Side-chain swaps in a minibinder against phosphopantetheine adenylyltransferase

The target was phosphopantetheine adenylyltransferase: MSDSGVRAVYPGSFDPFTEGHLDVLNRARHLFDDVVVLVAVNSSKHPDTDEEQRAAAVRAVLPVEWTSVTVAAWRGLTATYCRRHGVDVIIRGVRNTTDLQLEHRLAAMNQSLGVPTVFLPAQPGLAAVSSTVVREARSG

The starting minibinder was: HELLDKIEELIKKLEKMPAGTKEFERKLNELLKLFQEFYNDPELMAKYYPEFIRFTARFYRLFERFAEVTPPTNPVFIKVESFLASLFN

Every structure and outcome here was computed rather than measured, so experiments might tell a different story.

1. The first swap was Y60K, in the binder's third helix. The tyrosine had rested against target residues L77, A79 and L113 and hydrogen-bonded to both the backbone and side chain of target T80. Adding Y60K was predicted to make binding far weaker, so the starting design remained the reference, meaning the best design so far. No reliable bound structure emerged. Lysine probably could not replace a ring that covered a hydrophobic patch while holding a hydroxyl at its polar edge.

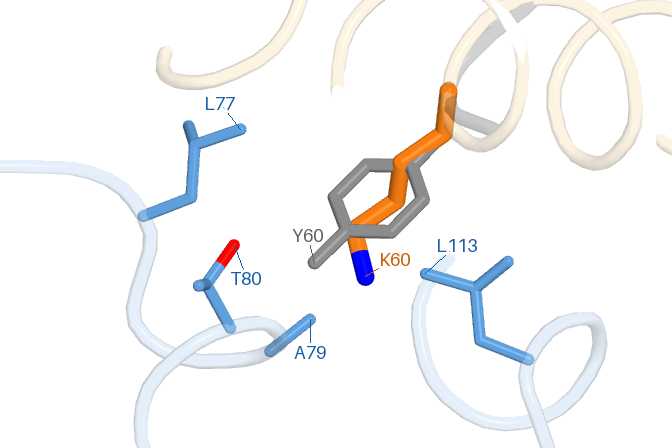
Y60K laid onto the earlier design's pose, with the old side chain gray, the new one orange, and target L77, A79, T80 and L113 blue. Here and below, any dashes link polar atoms that lie close in one sampled model; only those that persist from model to model count as bonds in the text.

2. Next came F63V, one turn along the same helix, where the phenylalanine had leaned on target L77. This variant was expected to bind much less tightly than the reference and was dropped. Its position on the target was uncertain, but the short, branched valine plausibly fell short of L77, and it also suits a helix less well.

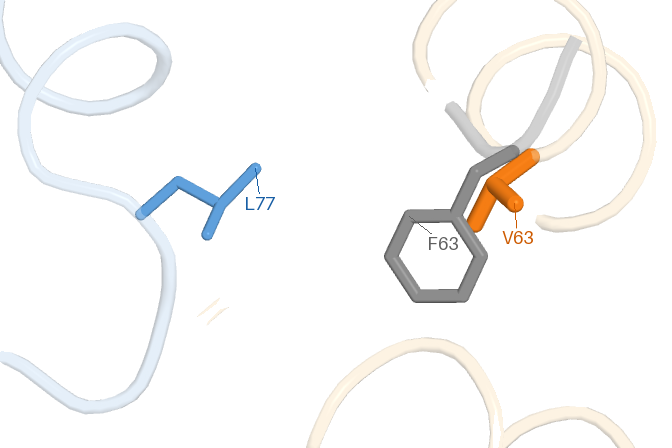
The F63V swap beside target L77.

3. Y49F, E64S and N89S arrived together. Binder Y49 had only grazed target R105, while E64 had a hydrogen bond to target T80 and a salt bridge to target R83. The binder's terminal N89 had touched target L77 and hydrogen-bonded to target N42, G76 and T78. The modelled complex was likely far looser than with the reference, which stayed. No dependable pose was found. Shortening E64 and N89 may have broken their polar links, though no single swap could be blamed.

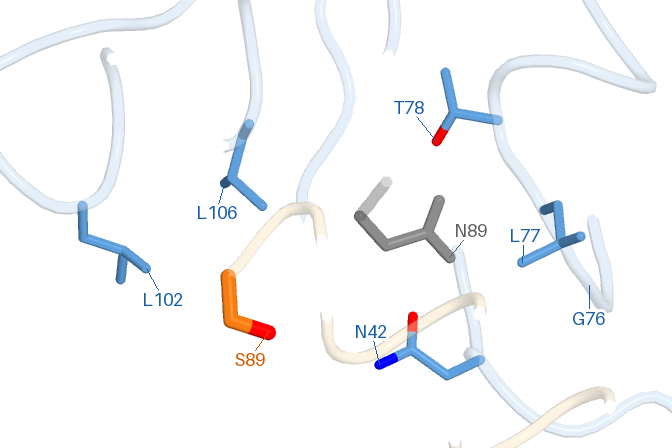
N89S laid onto the earlier design's pose, near target N42, G76, L77 and T78.

4. This variant combined P72W, in a binder loop, with E81L and L87F in the fourth helix. P72 had touched target S44, E81 had lain against target S43 and S44 and hydrogen-bonded to the latter, and L87 had met target M109. Following these swaps, predicted binding was severely impaired, and none was kept. The binder could not be placed with confidence. Leucine's inability to form side-chain hydrogen bonds was one possible cause, and crowding by the new rings was another.

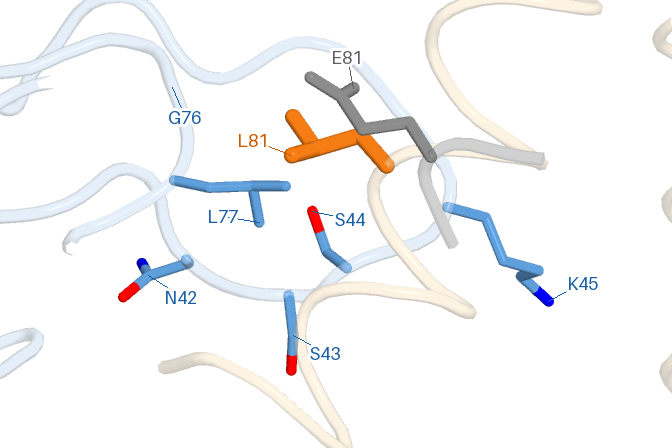
E81L with target N42, S43, S44, K45, G76 and L77.

5. F77W enlarged a ring in the fourth helix that had sat against target S44. Computed affinity fell sharply relative to the reference, so phenylalanine stayed. The tryptophan made no lasting contact with the target. Elsewhere, binder Y49 settled against target R105, and binder E64 lost its hydrogen bond to target T80. These distant changes suggested that the larger ring had shifted how the binder sat.

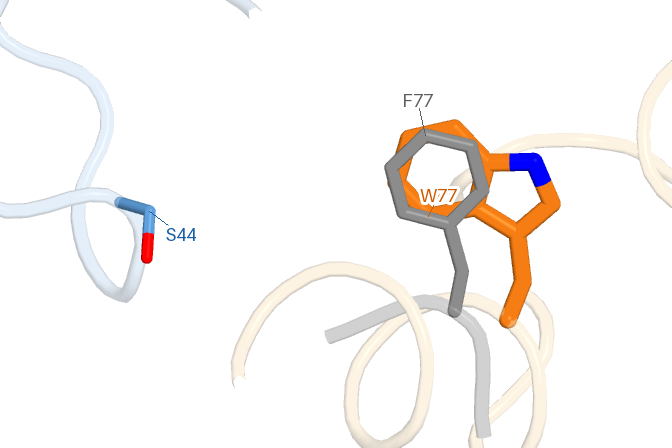
The F77W swap beside target S44.

6. Then came T56I in the third helix, with K79E and S82D in the fourth. T56 had rested on target M109, while K79 and S82 had no regular partner on the target. Adding these swaps was predicted to tighten binding, and the variant became the reference. Binder D82 now lay against target K45 and formed a salt bridge with it. I56 only brushed M109, E79 stayed clear, and binder Y60 lost contact with target A79. The new charge pair was a plausible source of the gain, but it was never tested alone.

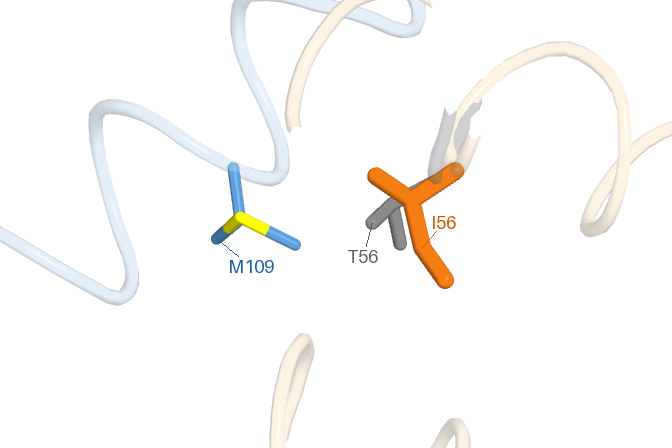
The T56I swap beside target M109.

7. On that background, I56M, F77Y and E81T were tried. In the reference, I56 had skimmed target M109, F77 had no persistent contact, and E81 had touched target S43. The variant was expected to bind far less tightly and was set aside. It gave no trustworthy pose, so the cause stayed open. Threonine at 81 may have been too short to reach the target loop around S43.

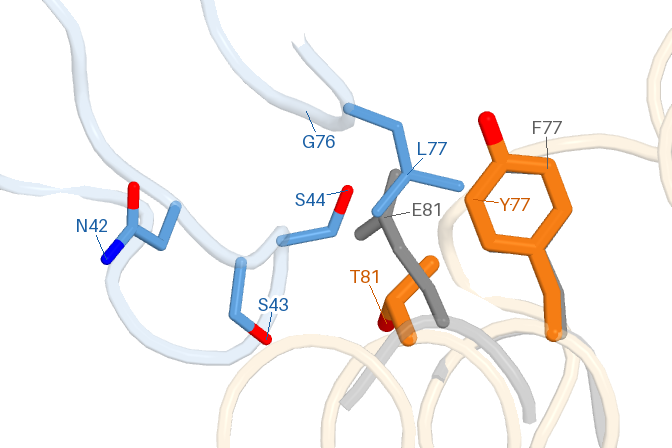
E81T and F77Y laid onto the earlier design's pose, with target N42, S43, S44, G76 and L77.

8. F88M changed the end of the fourth helix. The phenylalanine had nestled against target M109, N110 and L113, with its backbone hydrogen-bonded to N110. The modelled complex was likely tighter than with the reference, and the swap was carried forward. Methionine kept the backbone bond and the L113 contact and reached target L77. Binder Y60 regained target A79, while binder A57 left target S112. A flexible nonpolar chain perhaps fitted this patch better than a rigid ring.

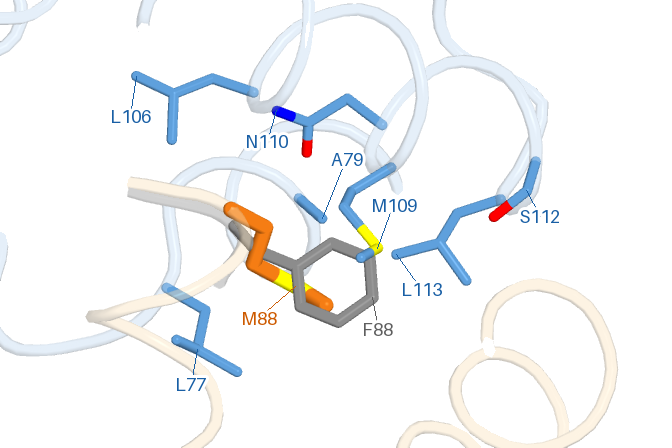
F88M among target L77, A79, L106, M109, N110, S112 and L113.

9. L84Y replaced a leucine one turn earlier that had pressed against target L77. Following this swap, the complex showed greatly impaired binding in the prediction, and leucine was retained. No convincing bound arrangement was obtained. With binder Y60, F63 and M88 also gathered around L77, there was probably too little room for a tyrosine and its polar hydroxyl.

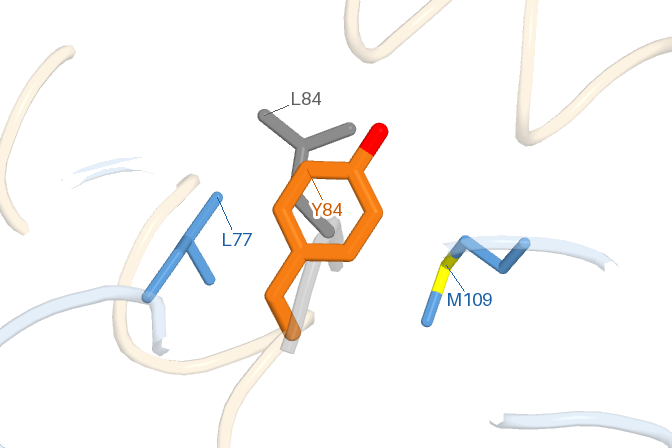
L84Y with target L77 and M109.

10. E64R reversed a charge in the third helix. The glutamate had touched and hydrogen-bonded to target T80 and formed a salt bridge with target R83. Predicted affinity dropped steeply relative to the reference, which stood. The variant had no well-defined pose. Repulsion was the likely reason, since the new arginine would have faced target R83 and its neighbor R84.

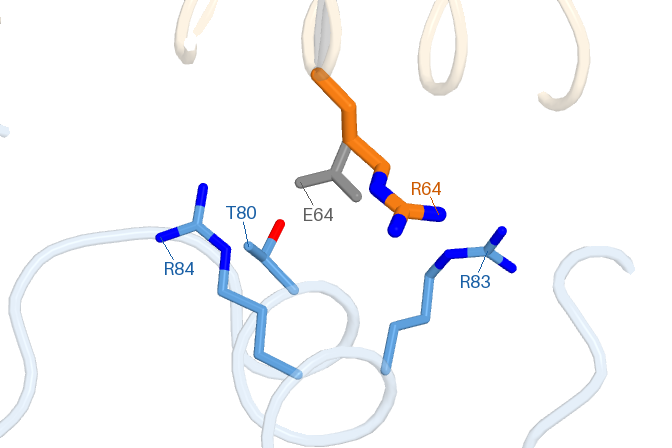
E64R laid onto the earlier design's pose, with target T80, R83 and R84.

11. The next variant carried R61V, E81M and L87A. R61 had no stable target contact, E81 had hydrogen-bonded to the backbone and side chain of target S44, and L87 had lain on target M109. Adding these swaps was predicted to weaken binding greatly, and they were discarded. V61 stayed out of contact, M81 turned to target G76 and L77, and A87 only grazed target L106 and M109. Binder F63 and M88 both lost L77, with M88 gaining M109. Methionine at 81 may have given up a polar anchor and disturbed the packing around L77, although the other swaps could have contributed.

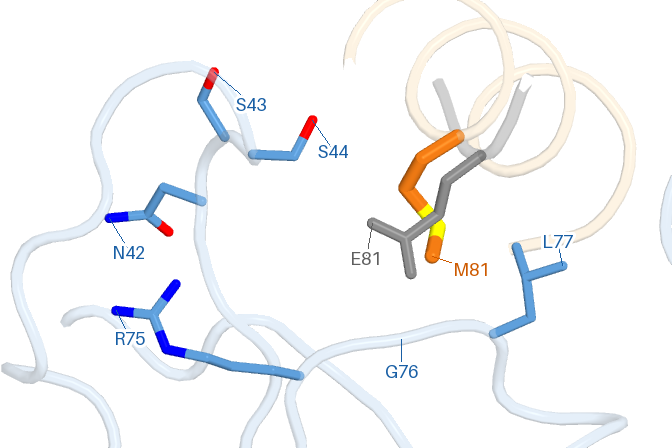
E81M with target N42, S43, S44, R75, G76 and L77.

12. F52H, F63V and D82A were made together. F52 had contacted target M109, F63 had contacted target L77, and D82 had paired with target K45. This variant was expected to bind much more weakly than the reference and was not kept. H52 scarcely reached M109, and neither V63 nor A82 held a target contact. Binder E64 no longer rested on target T80, though binder A57 and M88 picked up target S112 and M109, respectively. F63V had been costly alone, so it may have accounted for much of the loss.

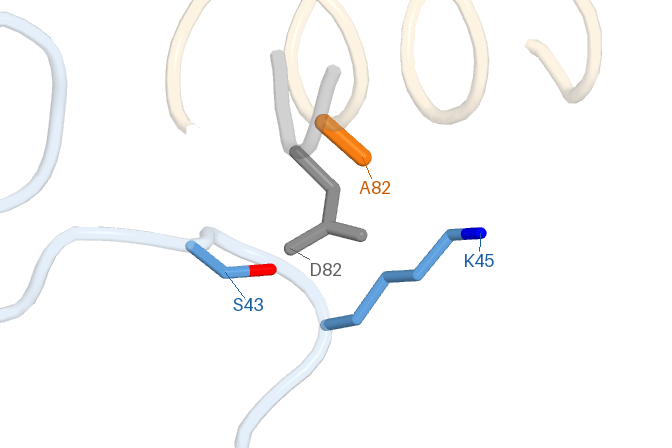
D82A with target S43 and K45.

13. Another combination was E64Q, D82H and M88H. E64 had engaged target T80 and R83, and D82 had bridged to target K45. M88 had sat against target L77 and L113, with a backbone bond to target N110. The computed complex was likely far looser than with the reference, which was retained. No pose could be trusted. Removing the acids that faced basic target residues, and putting polar histidine on a hydrophobic patch, could each have hurt.

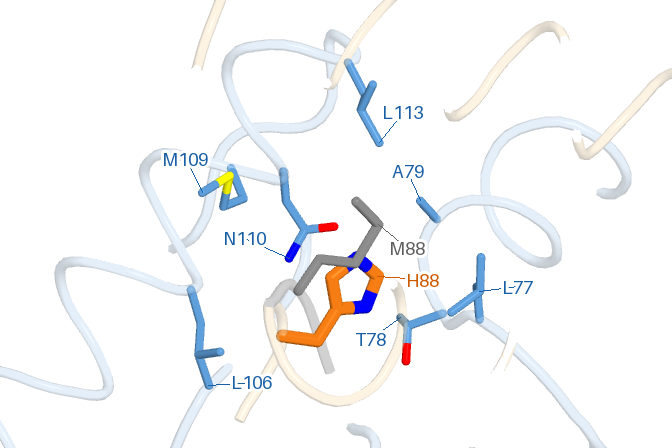
M88H laid onto the earlier design's pose, near target L77, M109, N110 and L113.

14. F63D put an acid in place of the ring that had leaned on target L77. Following the swap, predicted binding was impaired, and phenylalanine stayed. Aspartate made only glancing contact with L77, binder E81 moved against that leucine, and binder E64 lost its hold on target T80. Loss of the ring probably hurt here as it had with valine, but the contacts did not explain why aspartate cost less.

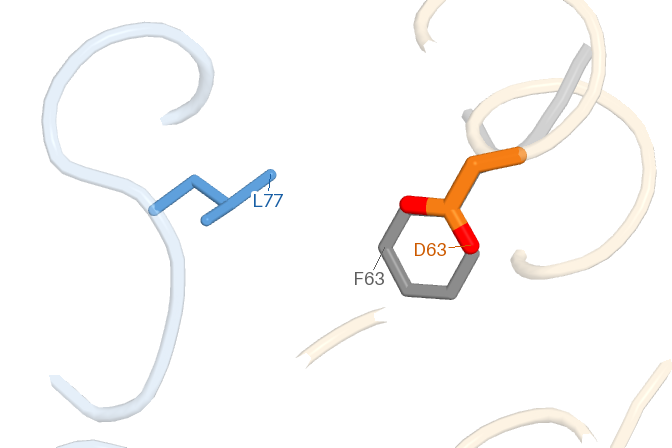
The F63D swap beside target L77.

15. F35L, in the second helix, was paired with R61Y in the third. Neither old residue had been in steady contact with the target. Predicted affinity increased relative to the reference, and both swaps were carried forward. Y61 now lay against target L113, binder P72 regained target S44, and L35 remained out of contact. Tyrosine may have extended the hydrophobic cover while removing a positive charge near target R83, though an indirect effect of F35L could not be excluded.

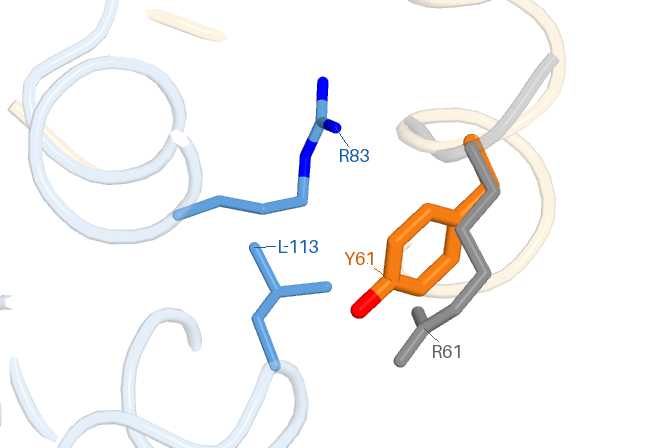
R61Y with target R83 and L113.

16. E64D was combined with P72E. In the reference, E64 had touched and hydrogen-bonded to target T80 and bridged to target R83 and R84, while P72 had rested on target S44. Adding these swaps was predicted to weaken binding, so the reference stood. D64 kept only the R83 salt bridge, and E72 just skimmed target S44 and R75. Aspartate seemed to supply the charge without the reach, although losing the loop proline may also have mattered.

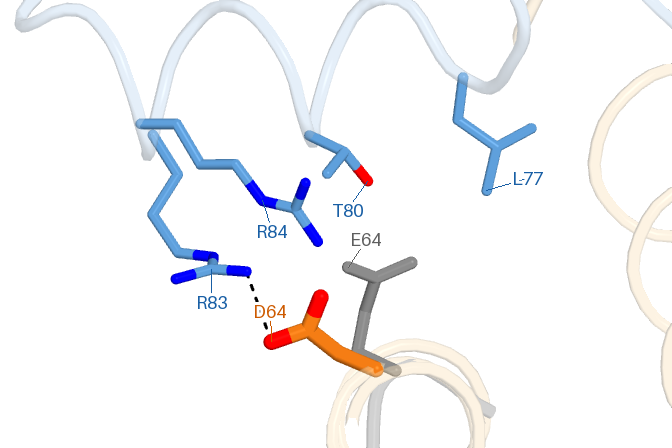
E64D with target L77, T80, R83 and R84.

The best design overall was variant 15, which carried F35L, T56I, R61Y, K79E, S82D and F88M. It was predicted to bind far better than the start, and its interface was modelled with confidence.

Its sequence was: HELLDKIEELIKKLEKMPAGTKEFERKLNELLKLLQEFYNDPELMAKYYPEFIRFIARFYYLFERFAEVTPPTNPVFIEVEDFLASLMN

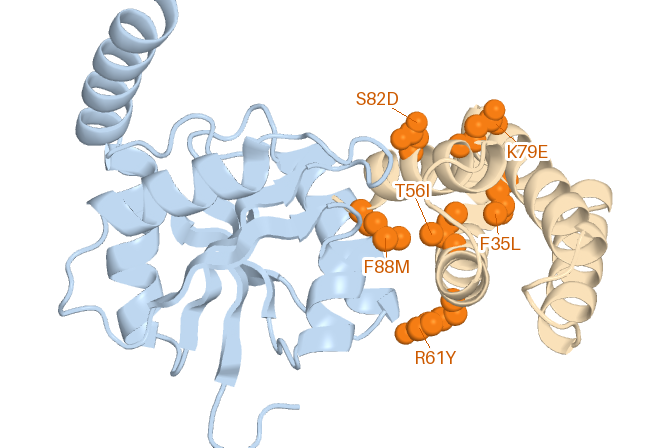
The whole final complex, with the target pale blue, the binder pale orange, and side chains that differ from the start as orange spheres.

Taken together, the predictions favored a closely fitted nonpolar surface over target L77, M109 and L113. On the binder, that meant tyrosine at 60, which also bonded to target T80, phenylalanine at 63, leucine rather than tyrosine at 84, and flexible methionine at 88. Binder F52, I53 and I56 covered M109 in the final model, and Y61, introduced as part of a pair, added contact with L113.

Around that patch, they favored polar side chains with enough reach: glutamate at 64 for target T80, R83 and R84, glutamate at 81 for target S44, and asparagine at 89 for target N42, G76 and T78. The evidence for 81 and 89 came only from combined swaps. Aspartate at 82 may have helped, though its salt bridge to target K45 was not among the final contacts.

The swaps to avoid, by these predictions, were those that put a positive charge at binder position 60 or 64, removed the ring at 63, or brought bulkier aromatic side chains to 77 or 84.